The surface that this antibody Fv covered took in a helix, a strand and nearby loops of its target, a DUF4162 domain-containing protein from Micrococcaceae. Every structure and outcome here was computed, with nothing measured at the bench.

Target, possibly a single domain: MDRINLRGSGNTSAAAAALKALPGVQHVDGGGTGLILTVQDGPSVMPAIVTGAGTAGMAVTSVEIARPDLESVFLHLTGKALRD

Starting Fv: VH: EVQLVESGGGLVQPGGSLRLSCAASGFTFSSAFMHWVRQAPGKGLEWVASILVKYGSTYYADSVKGRFTISADTSKNTAYLQMNSLRAEDTAVYYCARGSGPKLYTMDYWGQGTLVTVSS VL: DIQMTQSPSSLSASVGDRVTITCRASQSILSYLAWYQQKPGKAPKLLIYSASSLQSGVPSRFSGSRSGTDFTLTISSLQPEDFATYYCQQALGLPFTFGQGTKVEIK

Co-folded model of the target and the binder:
């Protein structure tokens, strides 16, 4: 399972509800300025997640993909490796 | 110095098979995201397949799913593309490329390419 | 799939000219866009990643910018070695997709 961190503004509650319904999304947690998704495969689902959040009224500004116990596959919105 | 060297291209008939190799050096291969990208003569770039080496996770373009298999051998620092049921539209120069760190999905180093010609 | 539309498909320019190439994504890709340069008979070379970050070893006359789903590669003063084909690529997620290319030719 991959973890995706979405950050942004707007209607994050509506985005969370919409994203829970997407194929390959197991869990959606958080609110306010960020959502944390547990997904089956981050690289495959990322376009649908960004589009789905936007359509639901969340202006996504950053994303991060992580796998459990591994930082070498991190993808940061800023293009930096894990946390920098 | 990062180096990627493709080999295994050649002339093959439709329905045939080829295995391409990408020998890598100068970086930690076991944690790389390795890609195959092809370019038909006079045409643009088309992503074909990728492997996240550490996990063995593989990804394919719809045009090659079920026919091509990407793999990696960390003991040889080599990625492979097994191409089966080849068609004329698979004719292209095949490049291997690396994604690493914050540029994981971008291809910061490319090999020289190997030509695959599928023709009767 | 995310379609990347480049324009123009080709352009002619003189050494010293300012050259602008654009790329539009069919949906939001945030800033996950790369620019590549390819010379005839050679592999592509990464110029810009994350829309505006310059790859190591690339001259500072190359720059990238983003406005929504529109992305721009600018060459501030074209040099003889810059005559090449340029491709954009969305790097948000699979399947990775490229623009059709822009050929920059000598006038």
């Amino acid at each position: 399972m991959d973890r995706i961190n979405l950050r942004g503004s707007g209607n994050t509650s509506a985005a969370a509800a919409a994203l829970k319904a997407l194929p390959g999304v197991q869990h959606v947690d958080g609110g306010g300025t960020g959502l944390i998704l547990t997904v089956q495969d981050g690289p495959s689902v990322m376009p649908a997640i960004v589009t789905g959040a936007g359509t639901a009224g969340m202006a996504v500004t950053s994303v991060e993909i992580a796998r459990p116990d591994l930082e070498s596959v991190f993808l940061h919105l800023t293009g930096k490796a894990l946390r920098d | 110095e990062v180096q990627l060297v493709e080999s295994g291209g050649g002339l093959v008939q439709p329905g045939g098979s080829l295995r391409l190799s990408c020998a890598a050096s100068g970086f930690t291969f076991s944690s790389a995201f390795m890609h195959w990208v092809r370019q038909a003569p006079g045409k643009g770039l088309e992503w074909v397949a990728s492997i996240l080496v550490k996990y063995g996770s593989t990804y394919y373009a719809d045009s090659v799913k079920g026919r091509f298999t990407i793999s990696a051998d960390t003991s040889k620092n080599t990625a492979y593309l097994q191409m089966n049921s080849l068609r004329a539209e698979d004719t292209a120069v095949y490049y291997c490329a690396r994604g690493s760190g914050p540029k994981l999905y971008t291809m910061d180093y490319w090999g020289q390419g190997t030509l695959v010609t599928v023709s009767s | 799939d995310i379609q990347m539309t480049q324009s123009p498909s080709s352009l002619s320019a003189s050494v010293g000219d300012r050259v602008t190439i654009t790329c539009r994504a069919s949906q939001s890709i945030l800033s996950y866009l790369a620019w590549y340069q390819q010379k005839p008979g050679k592999a592509p070379k990464l110029l810009i990643y994350s829309a505006s970050s310059l790859q190591s070893g690339v001259p500072s006359r190359f720059s990238g910018s983003r406005s929504g789903t529109d992305f721009t590669l600018t060459i501030s003063s074209l040099q003889p070695e810059d005559f090449a084909t340029y491709y954009c690529q969305q790097a948000l997620g699979l399947p990775f997709t490229f623009g059709q290319g822009t050929k920059v030719e000598i006038k």

HC and LC mark the binder's heavy and light chains, each numbered sequentially; residues without a chain label belong to the target. At the start, HC Y55, S57 and Y59 gathered around R67, with HC Y59 also reaching D41 and P43. LC L30, L92 and L94 met a nonpolar patch including P43, M46, V50 and V60.

The first design swapped LC L to R at position 92 and G to S at position 93. Predicted affinity fell sharply. LC L92 had rested against M46 and V50, a greasy site ill suited to a charge, while LC G93 skimmed P43 and P47. The variant could not be placed reliably, so that mismatch remained an inference.

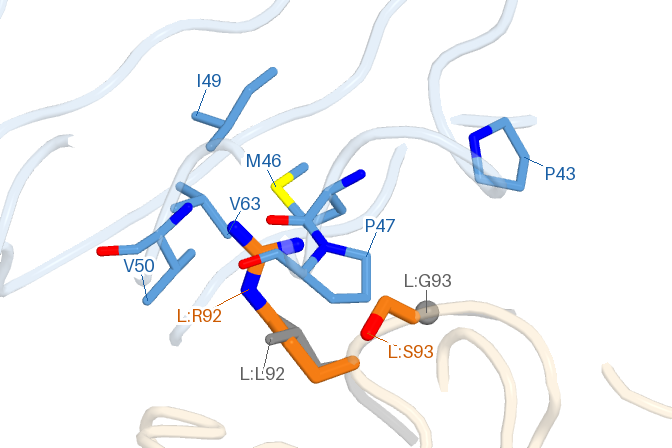
LC L to R at 92 and G to S at 93 are overlaid near P43, M46, P47 and V50, with old side chains gray, new ones orange and target residues blue. In every panel, a dashed line is a polar contact in that particular model; only those that persist from model to model count as bonds in the text.

The second design combined HC K to G at position 103 with LC L to I at position 94. The modelled interaction got much stronger, making this the best design so far. HC K103 had only grazed G79, and glycine made no lasting contact. LC I94 kept leucine's backbone hydrogen bond and side-chain contact with P43, while LC L92 gained P47. Shedding a flexible, little-used lysine or reshaping CDR-L3 may have helped, but such small contact changes hardly explained the gain.

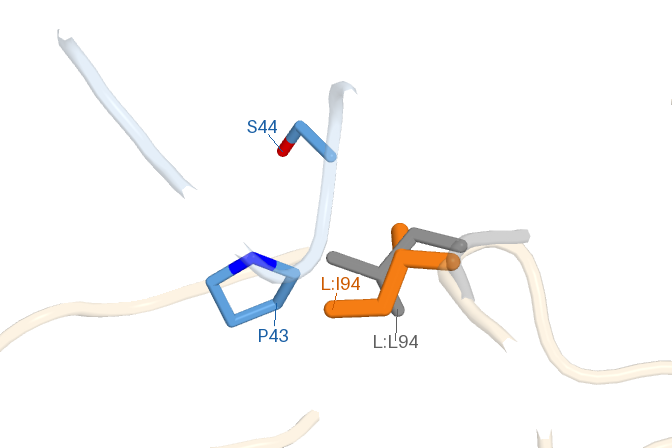
LC L to I at 94 is shown beside P43 and S44.

Next came HC Y to G at position 105 and LC G to I at position 93. The pair was expected to hurt badly, and its pose was uncertain. Glycine removed the ring that had lain against P43, while isoleucine may have crowded the spot beside P43 and P47.

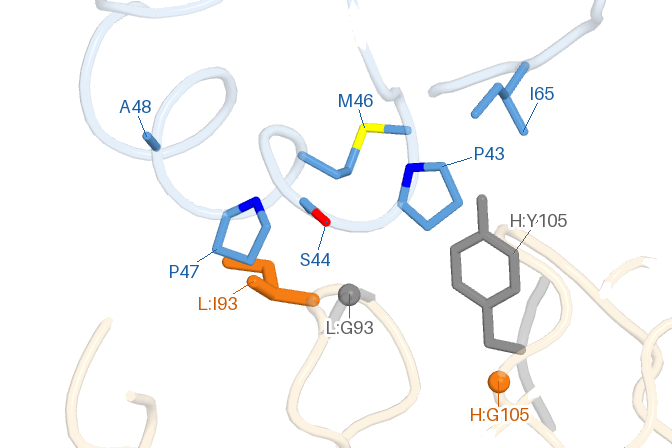
LC G to I at 93 and HC Y to G at 105 are overlaid near P43, P47 and I65.

The fourth design swapped HC L to M at position 52, with LC L to I at 30, S to N at 31 and Y to L at 32. Predicted affinity rose, and this became the best design so far, carrying the second design's swaps too. HC M52 settled against P43, where leucine had only brushed R67. LC I30 kept V50, V60 and S62 and added T61 and V63, suggesting that its branched shape suited the strand. LC Q27 gained a hydrogen bond to the P47 backbone. LC L32 gave up tyrosine's bond to the V63 backbone, evidently an affordable loss, and LC position 31 stayed clear of the target. No single swap could claim the credit.

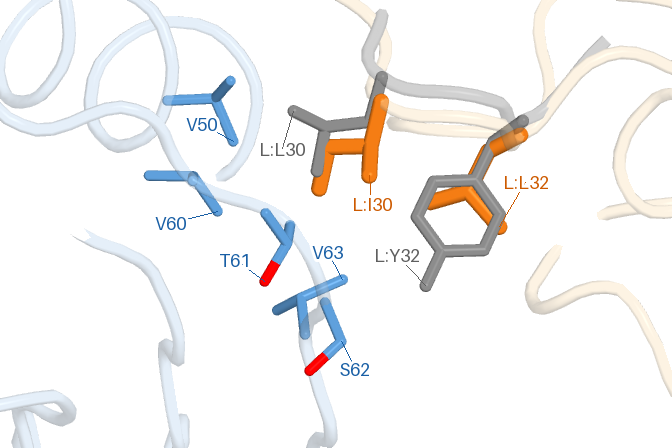
LC L to I at 30 and Y to L at 32 appear with V50 and the strand from V60 to V63.

The fifth design made HC swaps of Y to M at position 55, Y to W at 59 and Y to E at 105, plus LC S to D at 28. The modelled interaction weakened greatly and the pose shifted. HC M55 still touched R67 but lost tyrosine's hydrogen bond to its backbone. HC W59 retained the D41 bond and P43 contact, with less packing against D41. HC E105 left P43 and merely grazed L77, while LC D28 pressed a charge against nonpolar V50.

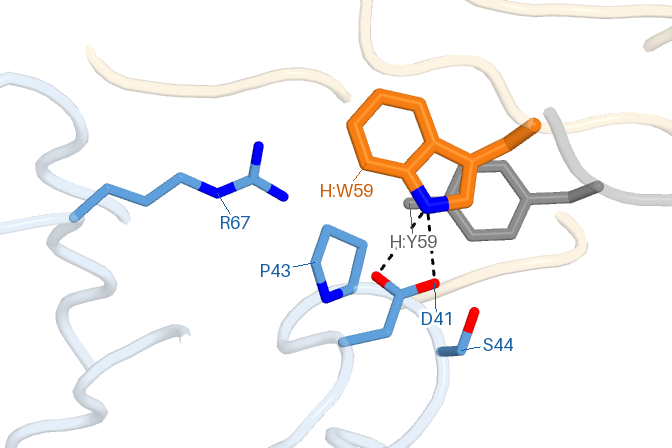
HC Y to W at 59 is drawn among D41, P43, S44 and R67.

In the sixth design, HC Y to F at both positions 55 and 105 joined LC S to V at 28 and I to R at 30. Predicted affinity dropped steeply, with no dependable pose. Phenylalanine kept the rings but lacked the hydroxyl that probably bonded HC Y55 to the R67 backbone. Arginine also seemed a poor match for the valines around LC I30.

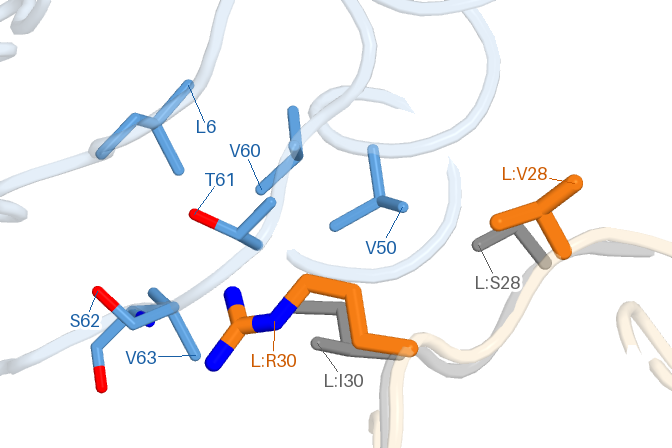
LC I to R at 30 and S to V at 28 are overlaid near V50, V60 and V63.

The seventh design paired HC Y to R at position 105 with LC I to L at position 30. These swaps were expected to hurt considerably. In a shifted pose, HC R105 touched P43 and L77, while LC L30 held V60 and V63 but lost V50, T61 and S62. HC Y55 lost its R67 backbone bond. New contacts from HC Y55 to L70 and HC P102 to L77 apparently did not compensate.

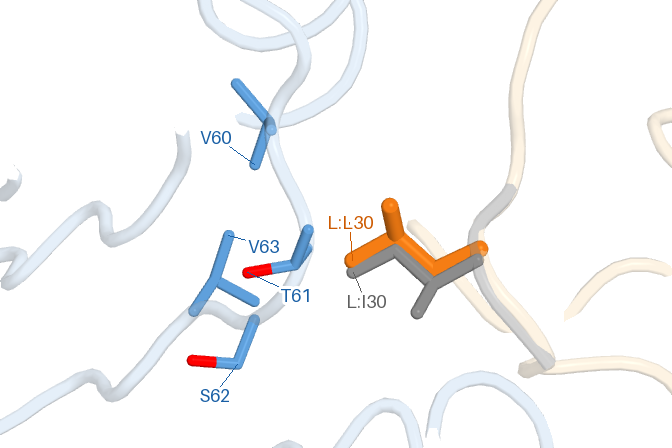
LC I to L at 30 is shown along V60 to V63, with the old binder superimposed on the new pose.

The eighth design tried HC G to Y at position 101 and LC Q to V at position 27. The modelled interaction became far weaker. The new ring reached L82, where glycine had made no lasting contact, but the binder moved. Despite fresh contacts with R67 and T78, HC Y55 lost its backbone bond and LC I30 lost V60. LC V27 could not form glutamine's hydrogen bonds to T51 and the P47 backbone.

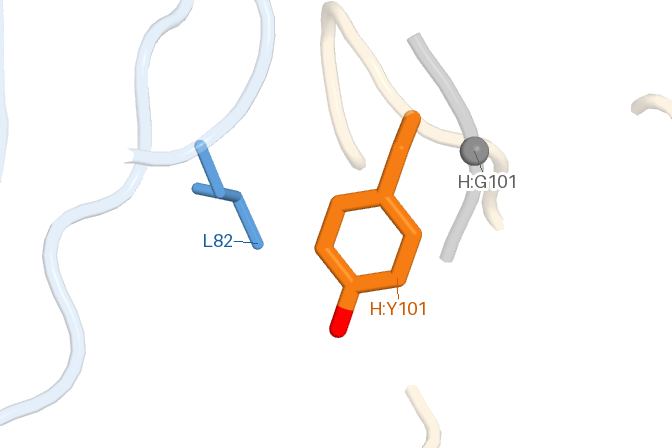
HC G to Y at 101 appears beside L82, with the old binder superimposed on the new pose.

The ninth design repeated LC Q to V at position 27, now with HC K to G at position 54. Predicted affinity was essentially unchanged, and the fourth design remained the best so far. Glycine lost only a glancing contact with D69, while valine again gave up both hydrogen bonds and just brushed T51. Unless the swaps offset each other, those bonds were dispensable, perhaps because water could replace them. That pointed to HC Y101 as the likelier problem in the eighth design.

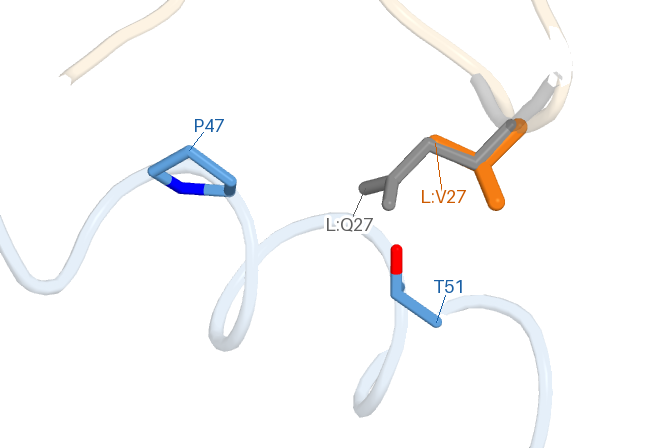
LC Q to V at 27 is drawn with P47 and T51.

The tenth design swapped HC S to L at position 57 and LC L to V at position 33. Predicted affinity fell a long way, and the binder's placement was unclear. HC S57 had hydrogen-bonded to R67, which leucine's side chain could not do. LC L33 had no lasting target contact, so any effect there was probably indirect.

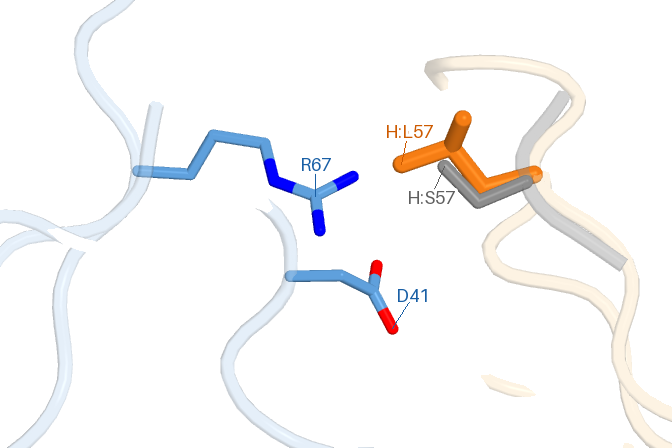
HC S to L at 57 is overlaid near D41 and R67.

HC Y to I at position 59 and LC S to W at position 28 formed the eleventh design. They were expected to hurt severely, and no trustworthy pose emerged. Isoleucine offered neither tyrosine's hydrogen bond to D41 nor its flat face for P43. Tryptophan added bulk where serine had only skimmed V50.

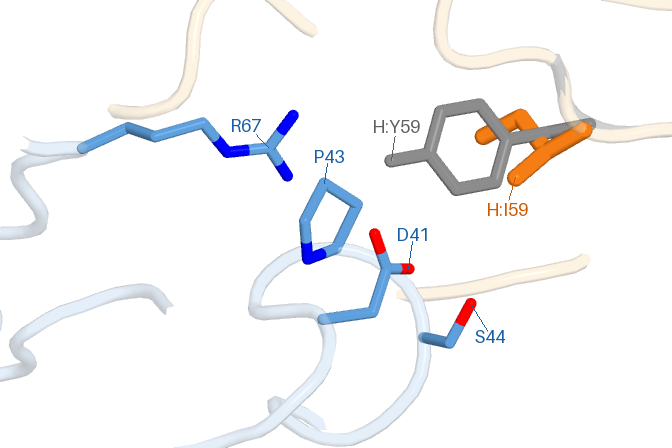
HC Y to I at 59 is overlaid among D41, P43, S44 and R67.

The twelfth design altered only HC, with Y to N at position 55 and S to L at position 57. The modelled interaction got much weaker. Both positions lost their hydrogen bonds to R67 as the pose moved: HC N55 grazed D41 and S44, and HC L57 lay against V45. HC F33 gained P43, but HC K54 came close to R67, a probably repulsive pairing of positive charges.

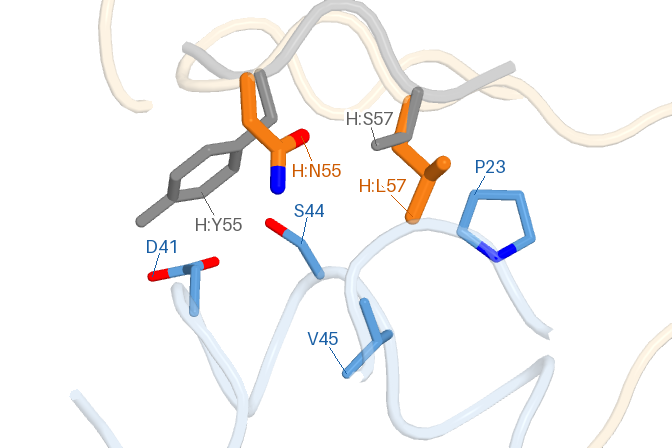
HC Y to N at 55 and S to L at 57 appear near D41, S44 and V45, with the old binder superimposed on the new pose.

The thirteenth design combined HC M to I at position 52 and Y to W at 55 with LC I to N at 30 and L to S at 92. Predicted affinity plunged, leaving the pose unresolved. Small polar LC residues replaced the nonpolar cover over M46, P47, V50 and the strand, a plausible cost. The HC swaps also changed the shapes that had fitted P43 and R67.

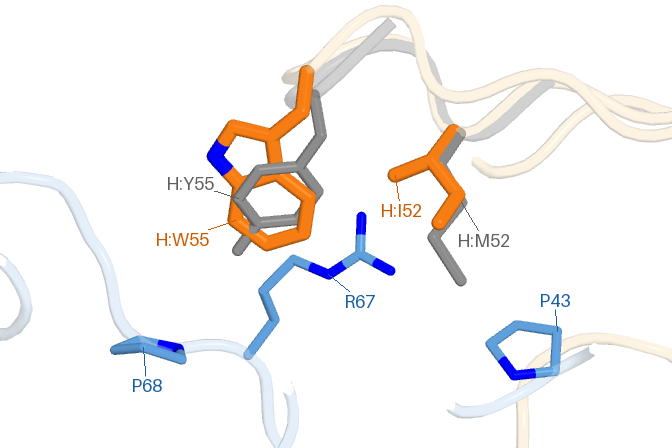
HC Y to W at 55 and M to I at 52 are overlaid near P43, R67 and P68.

With HC M to E at position 52 and LC G to Q at position 93, the fourteenth design was expected to bind far more weakly. No reliable complex was obtained. Glutamate put a charge where methionine had met the nonpolar ring of P43, and glutamine may have lacked room beside P43 and P47.

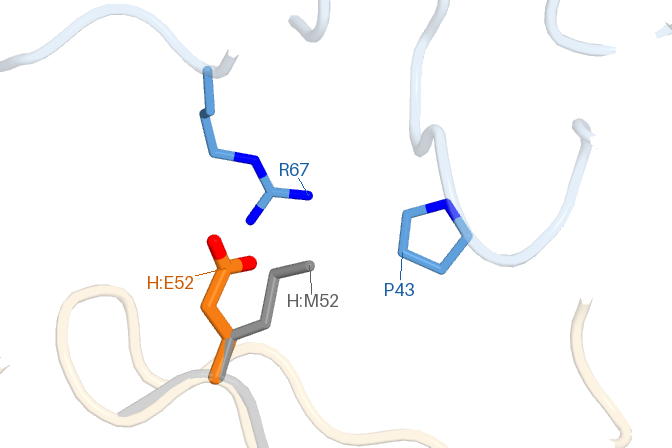
HC M to E at 52 is overlaid beside P43 and R67.

The fifteenth design brought together HC Y to F at position 55 and Y to G at 105, and LC I to L at 30 and G to Q at 93. The modelled interaction weakened markedly, and its geometry was doubtful. Each swap had appeared in an earlier weakened design. Together they removed the hydroxyl near R67 and a ring on P43, so even the conservative Y to F could not be judged alone.

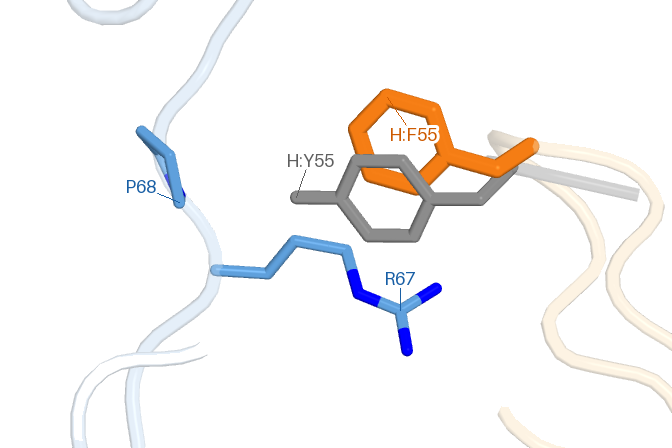
HC Y to F at 55 is overlaid near R67 and P68.

The sixteenth design swapped HC Y to R at position 55, Y to T at 59 and Y to K at 105, with LC I to W at 94. Predicted affinity declined heavily, with no settled pose. The tyrosine rings that had met D41, P43 and R67 were gone. Arginine may have repelled R67, and tryptophan may have disturbed the backbone bond between LC position 94 and P43.

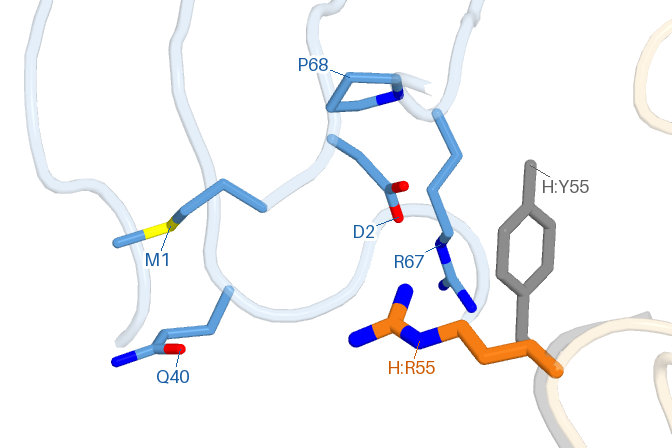
HC Y to R at 55 is overlaid near Q40, R67 and P68.

The fourth design was the best overall, with a confidently modelled interface and much higher predicted affinity than the start. It carried HC M52 and G103, and LC I30, N31, L32 and I94.

Its sequence: VH: EVQLVESGGGLVQPGGSLRLSCAASGFTFSSAFMHWVRQAPGKGLEWVASIMVKYGSTYYADSVKGRFTISADTSKNTAYLQMNSLRAEDTAVYYCARGSGPGLYTMDYWGQGTLVTVSS VL: DIQMTQSPSSLSASVGDRVTITCRASQSIINLLAWYQQKPGKAPKLLIYSASSLQSGVPSRFSGSRSGTDFTLTISSLQPEDFATYYCQQALGIPFTFGQGTKVEIK

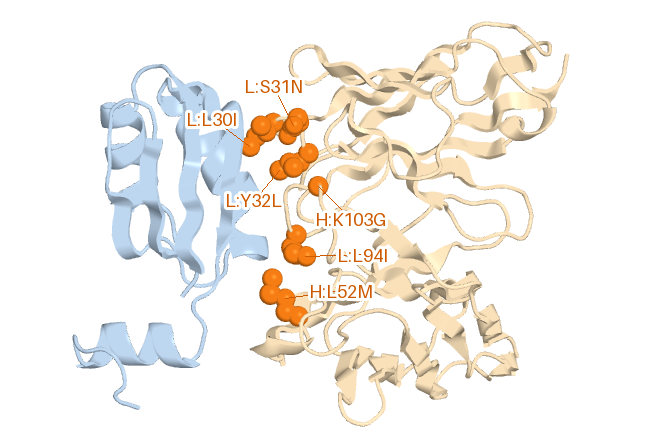
The whole final complex shows the target in pale blue, the binder in pale orange and side chains changed from the start as orange spheres.

The predictions favored uncharged, well-fitted cover over the target's helix and strand: HC M52, HC Y105 and LC I94 around P43, LC L92 over M46, P47 and V50, and branched LC I30 from V50 to V63. At the loops they favored hydrogen-bonding side chains, with HC Y55 and S57 holding R67 and HC Y59 holding D41. LC Q27 and HC K54 looked more negotiable.

Since swaps always came in groups, the warnings applied to patterns more than to single residues. The predictions argued against putting charges on the nonpolar patch, replacing those HC tyrosines or HC S57, and enlarging LC G93 or HC G101. A new contact was seldom favored when it came with a shifted pose and the loss of the R67 backbone bond.